Fitting a nanobody to a bacterial glyoxalase superfamily protein

The site on this target, a bacterial glyoxalase superfamily protein or one domain of it, poses a problem of mixed chemistry. Aromatic rings and histidines lie among acidic and basic side chains, so a binder has to cover nonpolar surface without stranding polar groups. Everything said here about structures and binding is computed, not measured.

Target sequence: MTKSLPAIPILRSFDEDRTRAFYQGFLDFTVDWEHRFSPDAPLYMQISLGETKLHISEHHGDGVPGSAIFVPIVGLRAYHARITAKNYPNMRPGIVDTPWNTWLMQVTDPSGNKLNFNEYKDA

Starting nanobody: DVQLVESGGGLVQAGGSLRLSCAASGFTDIILGDYWGRQAPGKGREWVSGIIVITGTTAYASSVKGRFTISRDNAKNTLYLQMNNLKPEDTALYYCVKIAISLKSPKDLDKLDEYWGQGTQVTVSS

Co-folded model of the target and the binder:
Amino acid sequence: MTKSLPAIPILRSFDEDRTRAFYQGFLDFTVDWEHRFSPDAPLYMQISLGETKLHISEHHGDGVPGSAIFVPIVGLRAYHARITAKNYPNMRPGIVDTPWNTWLMQVTDPSGNKLNFNEYKDA
Amino acid sequence: DVQLVESGGGLVQAGGSLRLSCAASGFTDIILGDYWGRQAPGKGREWVSGIIVITGTTAYASSVKGRFTISRDNAKNTLYLQMNNLKPEDTALYYCVKIAISLKSPKDLDKLDEYWGQGTQVTVSS
């Protein structure tokens, strides 16, 4: 019997330091593991926020620039308040009350990938 | 039981070619990365070329780019290194390394395991 598990998106990164500041410093993702063929080789890592896992690759040819992902979340307003209080430069996303009873926060990472955090209010 | 066996090394004159193979058996995990390293006598280990197996992307150390080509036969779980225009500086023990993601449970995705071959000797005479 086939049983699929949650997909893990592979997102392209063009700047490791800005990517780490954005995901680890701003969005509170944790790094699960990292891989490099050598100290000077491009980074490939897995990061997590709760049950959401992402792969971040600096390898040329990995990922599609401008990718977008949808991230269902609980407690979005508290999360938004927490990350906004950090006062990261140019990282002040809005939070929107949508017409279909959700909270929405859209962010764009330093490499152009979009994350759409969405919470149904009556979940 | 996990086994990595390199072959295809030998003695070759400068300008020549060799093709290395790394046959793998006993793997049950997803292979994230698959690469060749080398170690010359009295020197540290040096990365040569690798594949991010999940995406198919290849990369090369600057010292071998344009001369070496890495490839992989996924059905046989075998990694190859085609080495052309060999130089005396390429003389080394060449070894393969596989980086696996544990799939023993959904939560075991949080770690990597490394597997190393014993290597095959390449000697390039002038």

Numbering runs sequentially along each chain, not by an antibody scheme. At the start, the binder's CDR1 lies against target W33, H35, F37 and Y44, CDR2 reaches F37, Y44, H59 and D62, and CDR3 meets D32, W33, H35, Q46 and K53. Each step mutates the binder and is compared with the baseline, the best design so far.

1. What does L112→R do in CDR3, where the binder's leucine rests against target W33? Result: The variant is a poorer predicted binder than the baseline. It has no reliable placement on the target, so its contacts cannot be read. Arginine can stack on tryptophan in principle, but this spot probably suits a compact nonpolar side chain better.

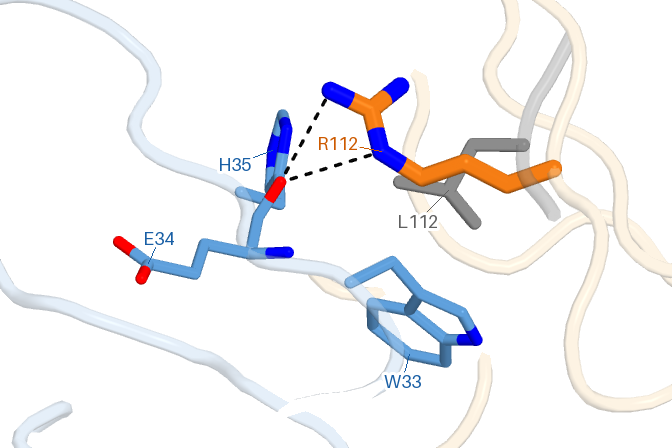
L112→R is shown near target W33, E34 and H35, with the old side chain gray, the new one orange and target residues blue. Each close-up shows one of several predicted models, with close polar atoms joined by dashes; the description keeps to bonds found in a majority of the models.

2. Binder I99, also in CDR3, packs against target H35. How does its isomer fare in I99→L? Result: By the score, the mutant is inferior, and its position on the target is uncertain. The two side chains differ only in where they branch, which suggests that shape matters beside this histidine and that hydrophobicity alone is not enough.

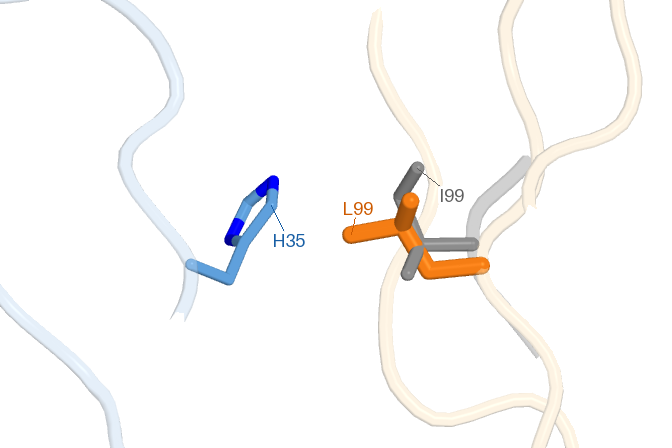
I99→L is shown beside target H35.

3. What happens with L112→E, which exchanges the leucine lying on target W33 for an acid? Result: This is a far poorer predicted binder, with no dependable pose. Both charged replacements give up a nonpolar contact with the ring. Glutamate may pay more than arginine because target D32 and E34, on either side of W33, are also negative.

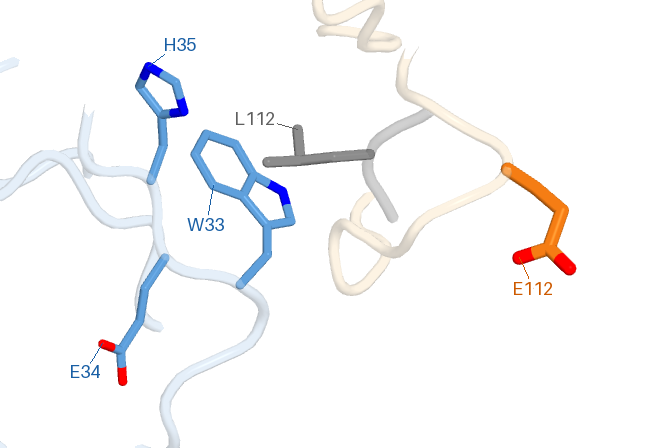
L112→E is laid onto the earlier design's pose, near target W33, E34 and H35.

4. Binder I51 in CDR2 only grazes target F37. What does removing one carbon with I51→V do? Result: The score is about level, and the baseline keeps isoleucine. Valine makes the same marginal contact and also branches at the beta carbon, so the missing carbon seems to matter little.

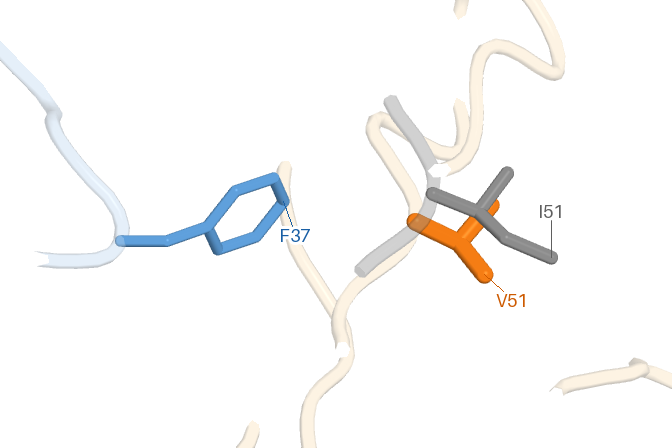
I51→V is shown with target F37.

5. How does the design respond to I101→A, which shortens a CDR3 side chain that lies against target W33? Result: It becomes a poorer predicted binder, and the complex can no longer be modelled with confidence. Alanine's methyl group probably cannot reach the ring, leaving nonpolar surface uncovered.

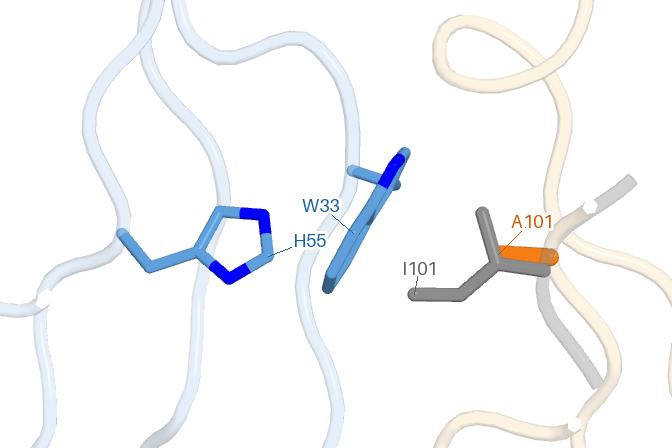
I101→A is shown near target W33 and H55.

6. What comes of I51→Y, an aromatic ring in place of the isoleucine that brushes target F37? Result: The tyrosine variant is inferior by the score. Despite its size, it still hardly meets F37, so the contacts do not explain the drop. The ring may fit badly within the nanobody itself.

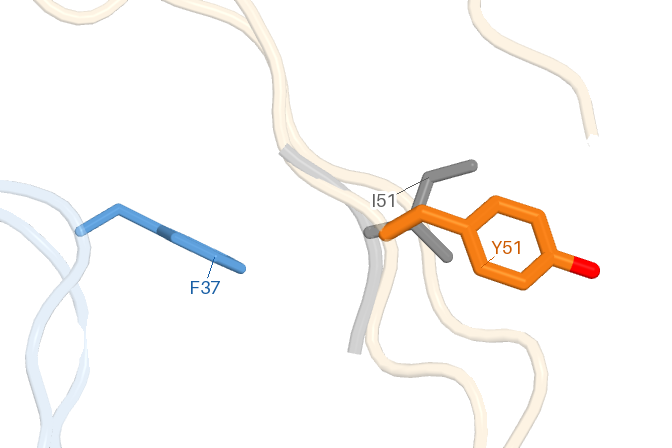
I51→Y is shown with target F37.

7. What is the effect of I99→K, replacing the isoleucine on target H35 with a long, positively charged side chain? Result: The mutant is a better predicted binder and becomes the baseline. K99 still packs against H35, and no new bond appears to account for the gain. Its flexible, unbranched chain may follow the ring more easily than isoleucine or leucine, and its charge may suit the acidic residues nearby.

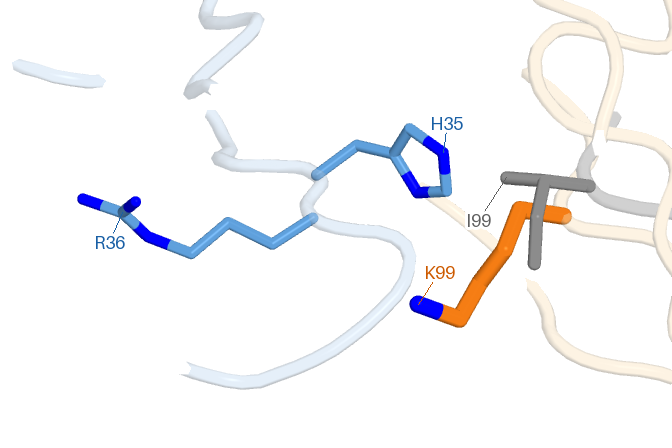
I99→K is shown near target H35 and R36.

8. With K99 in place, what does I101→M do where the binder's isoleucine has been touching target W33? Result: Predicted binding is essentially unchanged, and I101 stays. Methionine keeps the W33 contact and also reaches target H55, with no evident benefit. Taken with alanine, this suggests that covering the tryptophan is what counts here.

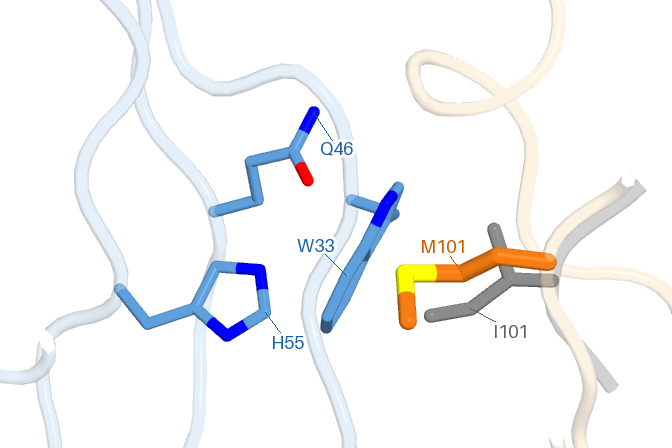
I101→M is shown among target W33, Q46 and H55.

9. Binder I51 sits at the fringe of target F37. How does I51→L compare? Result: Leucine gives a poorer predicted binder. Contact with F37 remains marginal, so the interface offers no explanation. Valine is tolerated while leucine and tyrosine are not, which hints that the nanobody's own strand prefers a beta-branched residue.

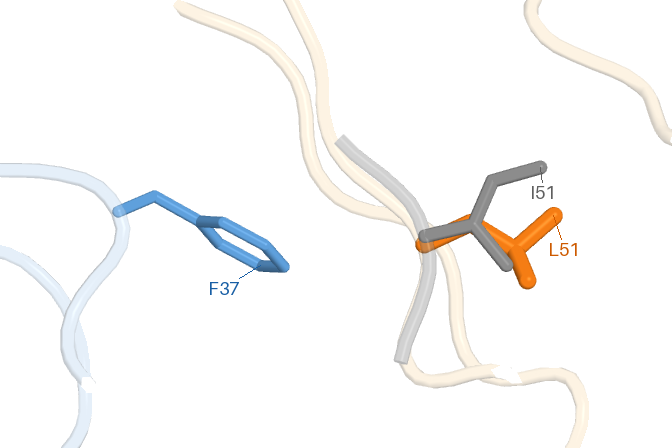
I51→L is shown with target F37.

10. Binder G33 in CDR1 has no side chain and scarcely touches target H35 and F37. What follows from G33→F? Result: The variant is far superior by the score and becomes the baseline, now carrying K99 and F33. The new ring packs against target W33, H35 and Y44, probably filling space among the aromatics that glycine leaves empty. Other contacts shift too. Binder K99 gains a hydrogen bond to H35, and binder I54 meets target I10. Binder L32 gives up H35 and Y44, while binder T57 stops packing on target H59. The gain may reflect this resettling as well as the ring itself.

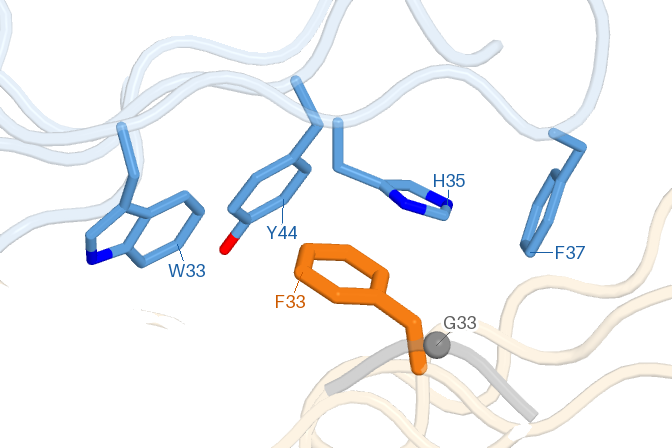
G33→F is shown among target W33, H35, F37 and Y44.

11. Binder G50 in CDR2 makes only glancing contact with target F37. What does the same substitution do here, as G50→F? Result: The design is a poorer predicted binder than the baseline. F50 packs against target F37 and H59, and binder F33 also reaches F37, but binder A59 loses its contact with that ring. Binder Y35, W47 and I52 already surround F37, so the extra bulk may crowd a working arrangement.

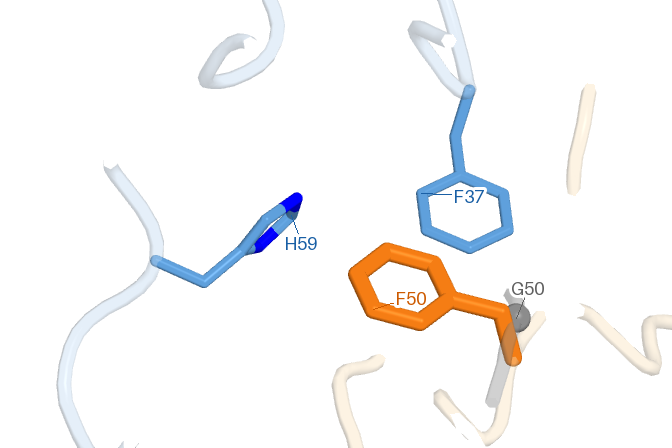
G50→F is shown beside target F37 and H59.

12. What happens when F33→Q puts an amide in place of the binder's ring, which lies against target W33, H35 and Y44? Result: The mutant is far inferior by the score, and no trustworthy pose emerges. Together with the glycine comparison, this suggests that the cluster needs a broad nonpolar face, which a flexible polar side chain cannot supply.

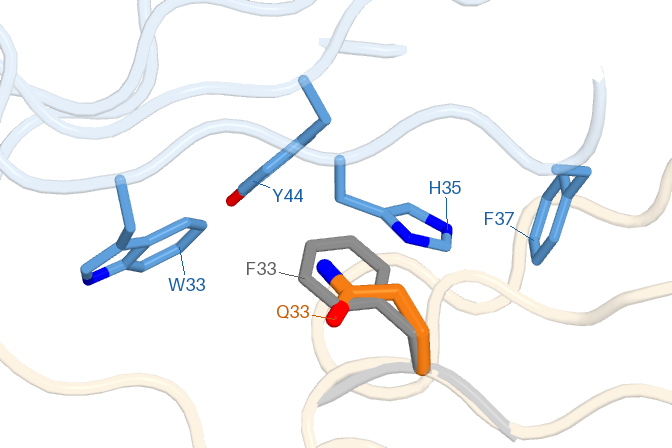
F33→Q is shown among target W33, H35, F37 and Y44.

13. Binder I54 in CDR2 now rests on target I10. Does I54→L make a difference? Result: The two designs are about equal as predicted binders, and I54 is retained. Leucine packs against I10 as well, so this aliphatic contact appears to accept either branching pattern.

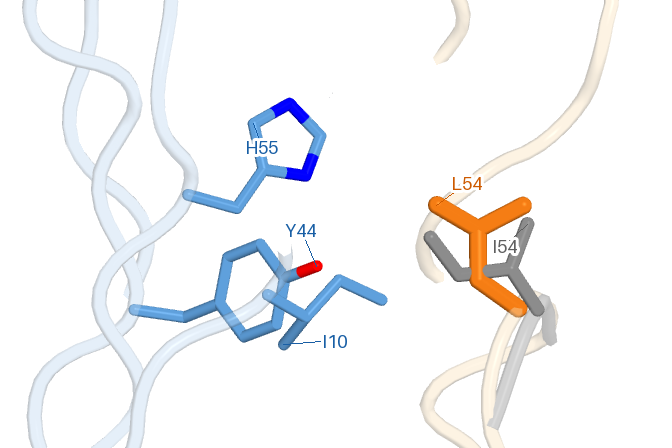
I54→L is shown near target I10, Y44 and H55.

14. How does I51→V behave on the baseline carrying F33 and K99, where the isoleucine still just skims target F37? Result: Once again the score hardly moves, and the mutation is not kept. Valine's contact is as faint as before, which fits a mainly structural role for this position.

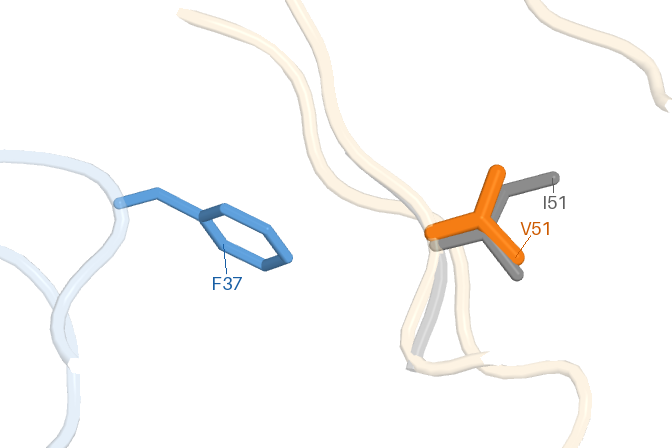
I51→V is shown with target F37 in the design carrying F33 and K99.

15. Binder T57 in CDR2 forms a hydrogen bond with target D62. What does T57→K do next to this acid? Result: It yields a poorer predicted binder. The lysine lies against target G61, with neither the hydrogen bond nor a salt bridge to D62. It is probably too long to place its charge where threonine's hydroxyl sits.

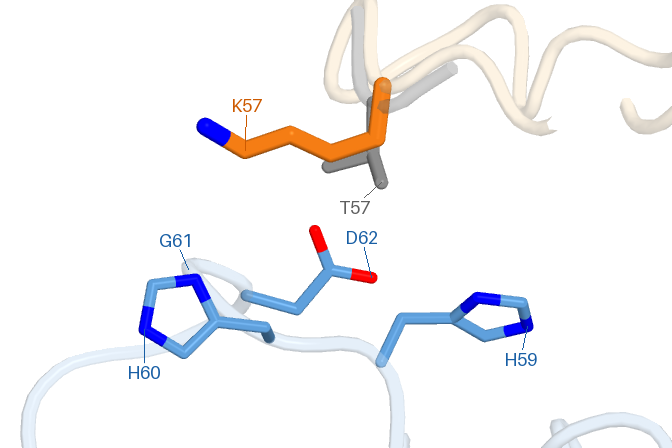
T57→K is shown beside target H59, H60, G61 and D62.

16. What does K111→Q change in CDR3, where the binder's lysine lies at the very edge of target W33? Result: By the score, the variant is on a par with the baseline, which keeps K111. Glutamine touches W33 just as lightly, so the positive charge seems to contribute little.

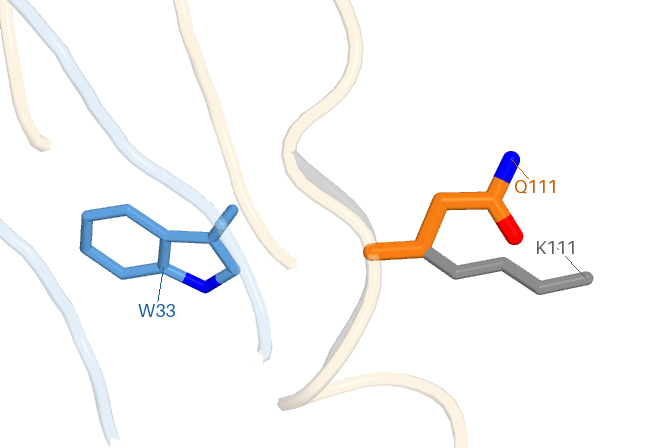
K111→Q is shown with target W33.

The best design overall comes from step 10 and carries G33→F + I99→K. It is a far better predicted binder than the starting nanobody, and its interface is modelled with confidence.

Final nanobody: DVQLVESGGGLVQAGGSLRLSCAASGFTDIILFDYWGRQAPGKGREWVSGIIVITGTTAYASSVKGRFTISRDNAKNTLYLQMNNLKPEDTALYYCVKKAISLKSPKDLDKLDEYWGQGTQVTVSS

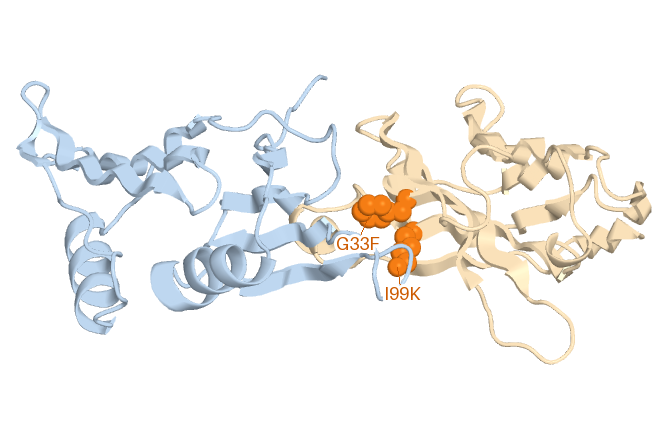
The whole final complex is shown with the target pale blue, the binder pale orange and the side chains of G33→F + I99→K as orange spheres.

The predictions favor a binder that covers the target's aromatic cluster of W33, H35 and Y44. That calls for an aromatic ring at binder position 33, with lysine at 99 packing against H35 and hydrogen bonding to it. Target W33 also favors nonpolar neighbors: leucine at binder 112 and, judging from the earlier baselines, isoleucine or methionine at 101. Either isoleucine or leucine at binder 54 suits target I10.

Around target F37, the models favor the existing packing by binder Y35, W47, I52 and A59, with glycine at 50 and a beta-branched residue at 51. The polar contacts involve short side chains and the backbone. Binder T55 and T57 hydrogen bond to target D62, and the backbone of binder L109 bonds to target W33 and Q46. Binder D110 bonds to Q46 and forms a salt bridge with target K53, although it sits close to the like charge of target D32. Of these polar contacts, only T57 is tested by mutation.

The predictions disfavor charge at binder 112, especially an acid, as well as glutamine at 33, leucine at 99 and alanine at 101. They also argue against phenylalanine at 50, leucine or tyrosine at 51, and lysine at 57. Added bulk appears to help where it fills open space among the target's rings, and added charge only where the side chain also fits.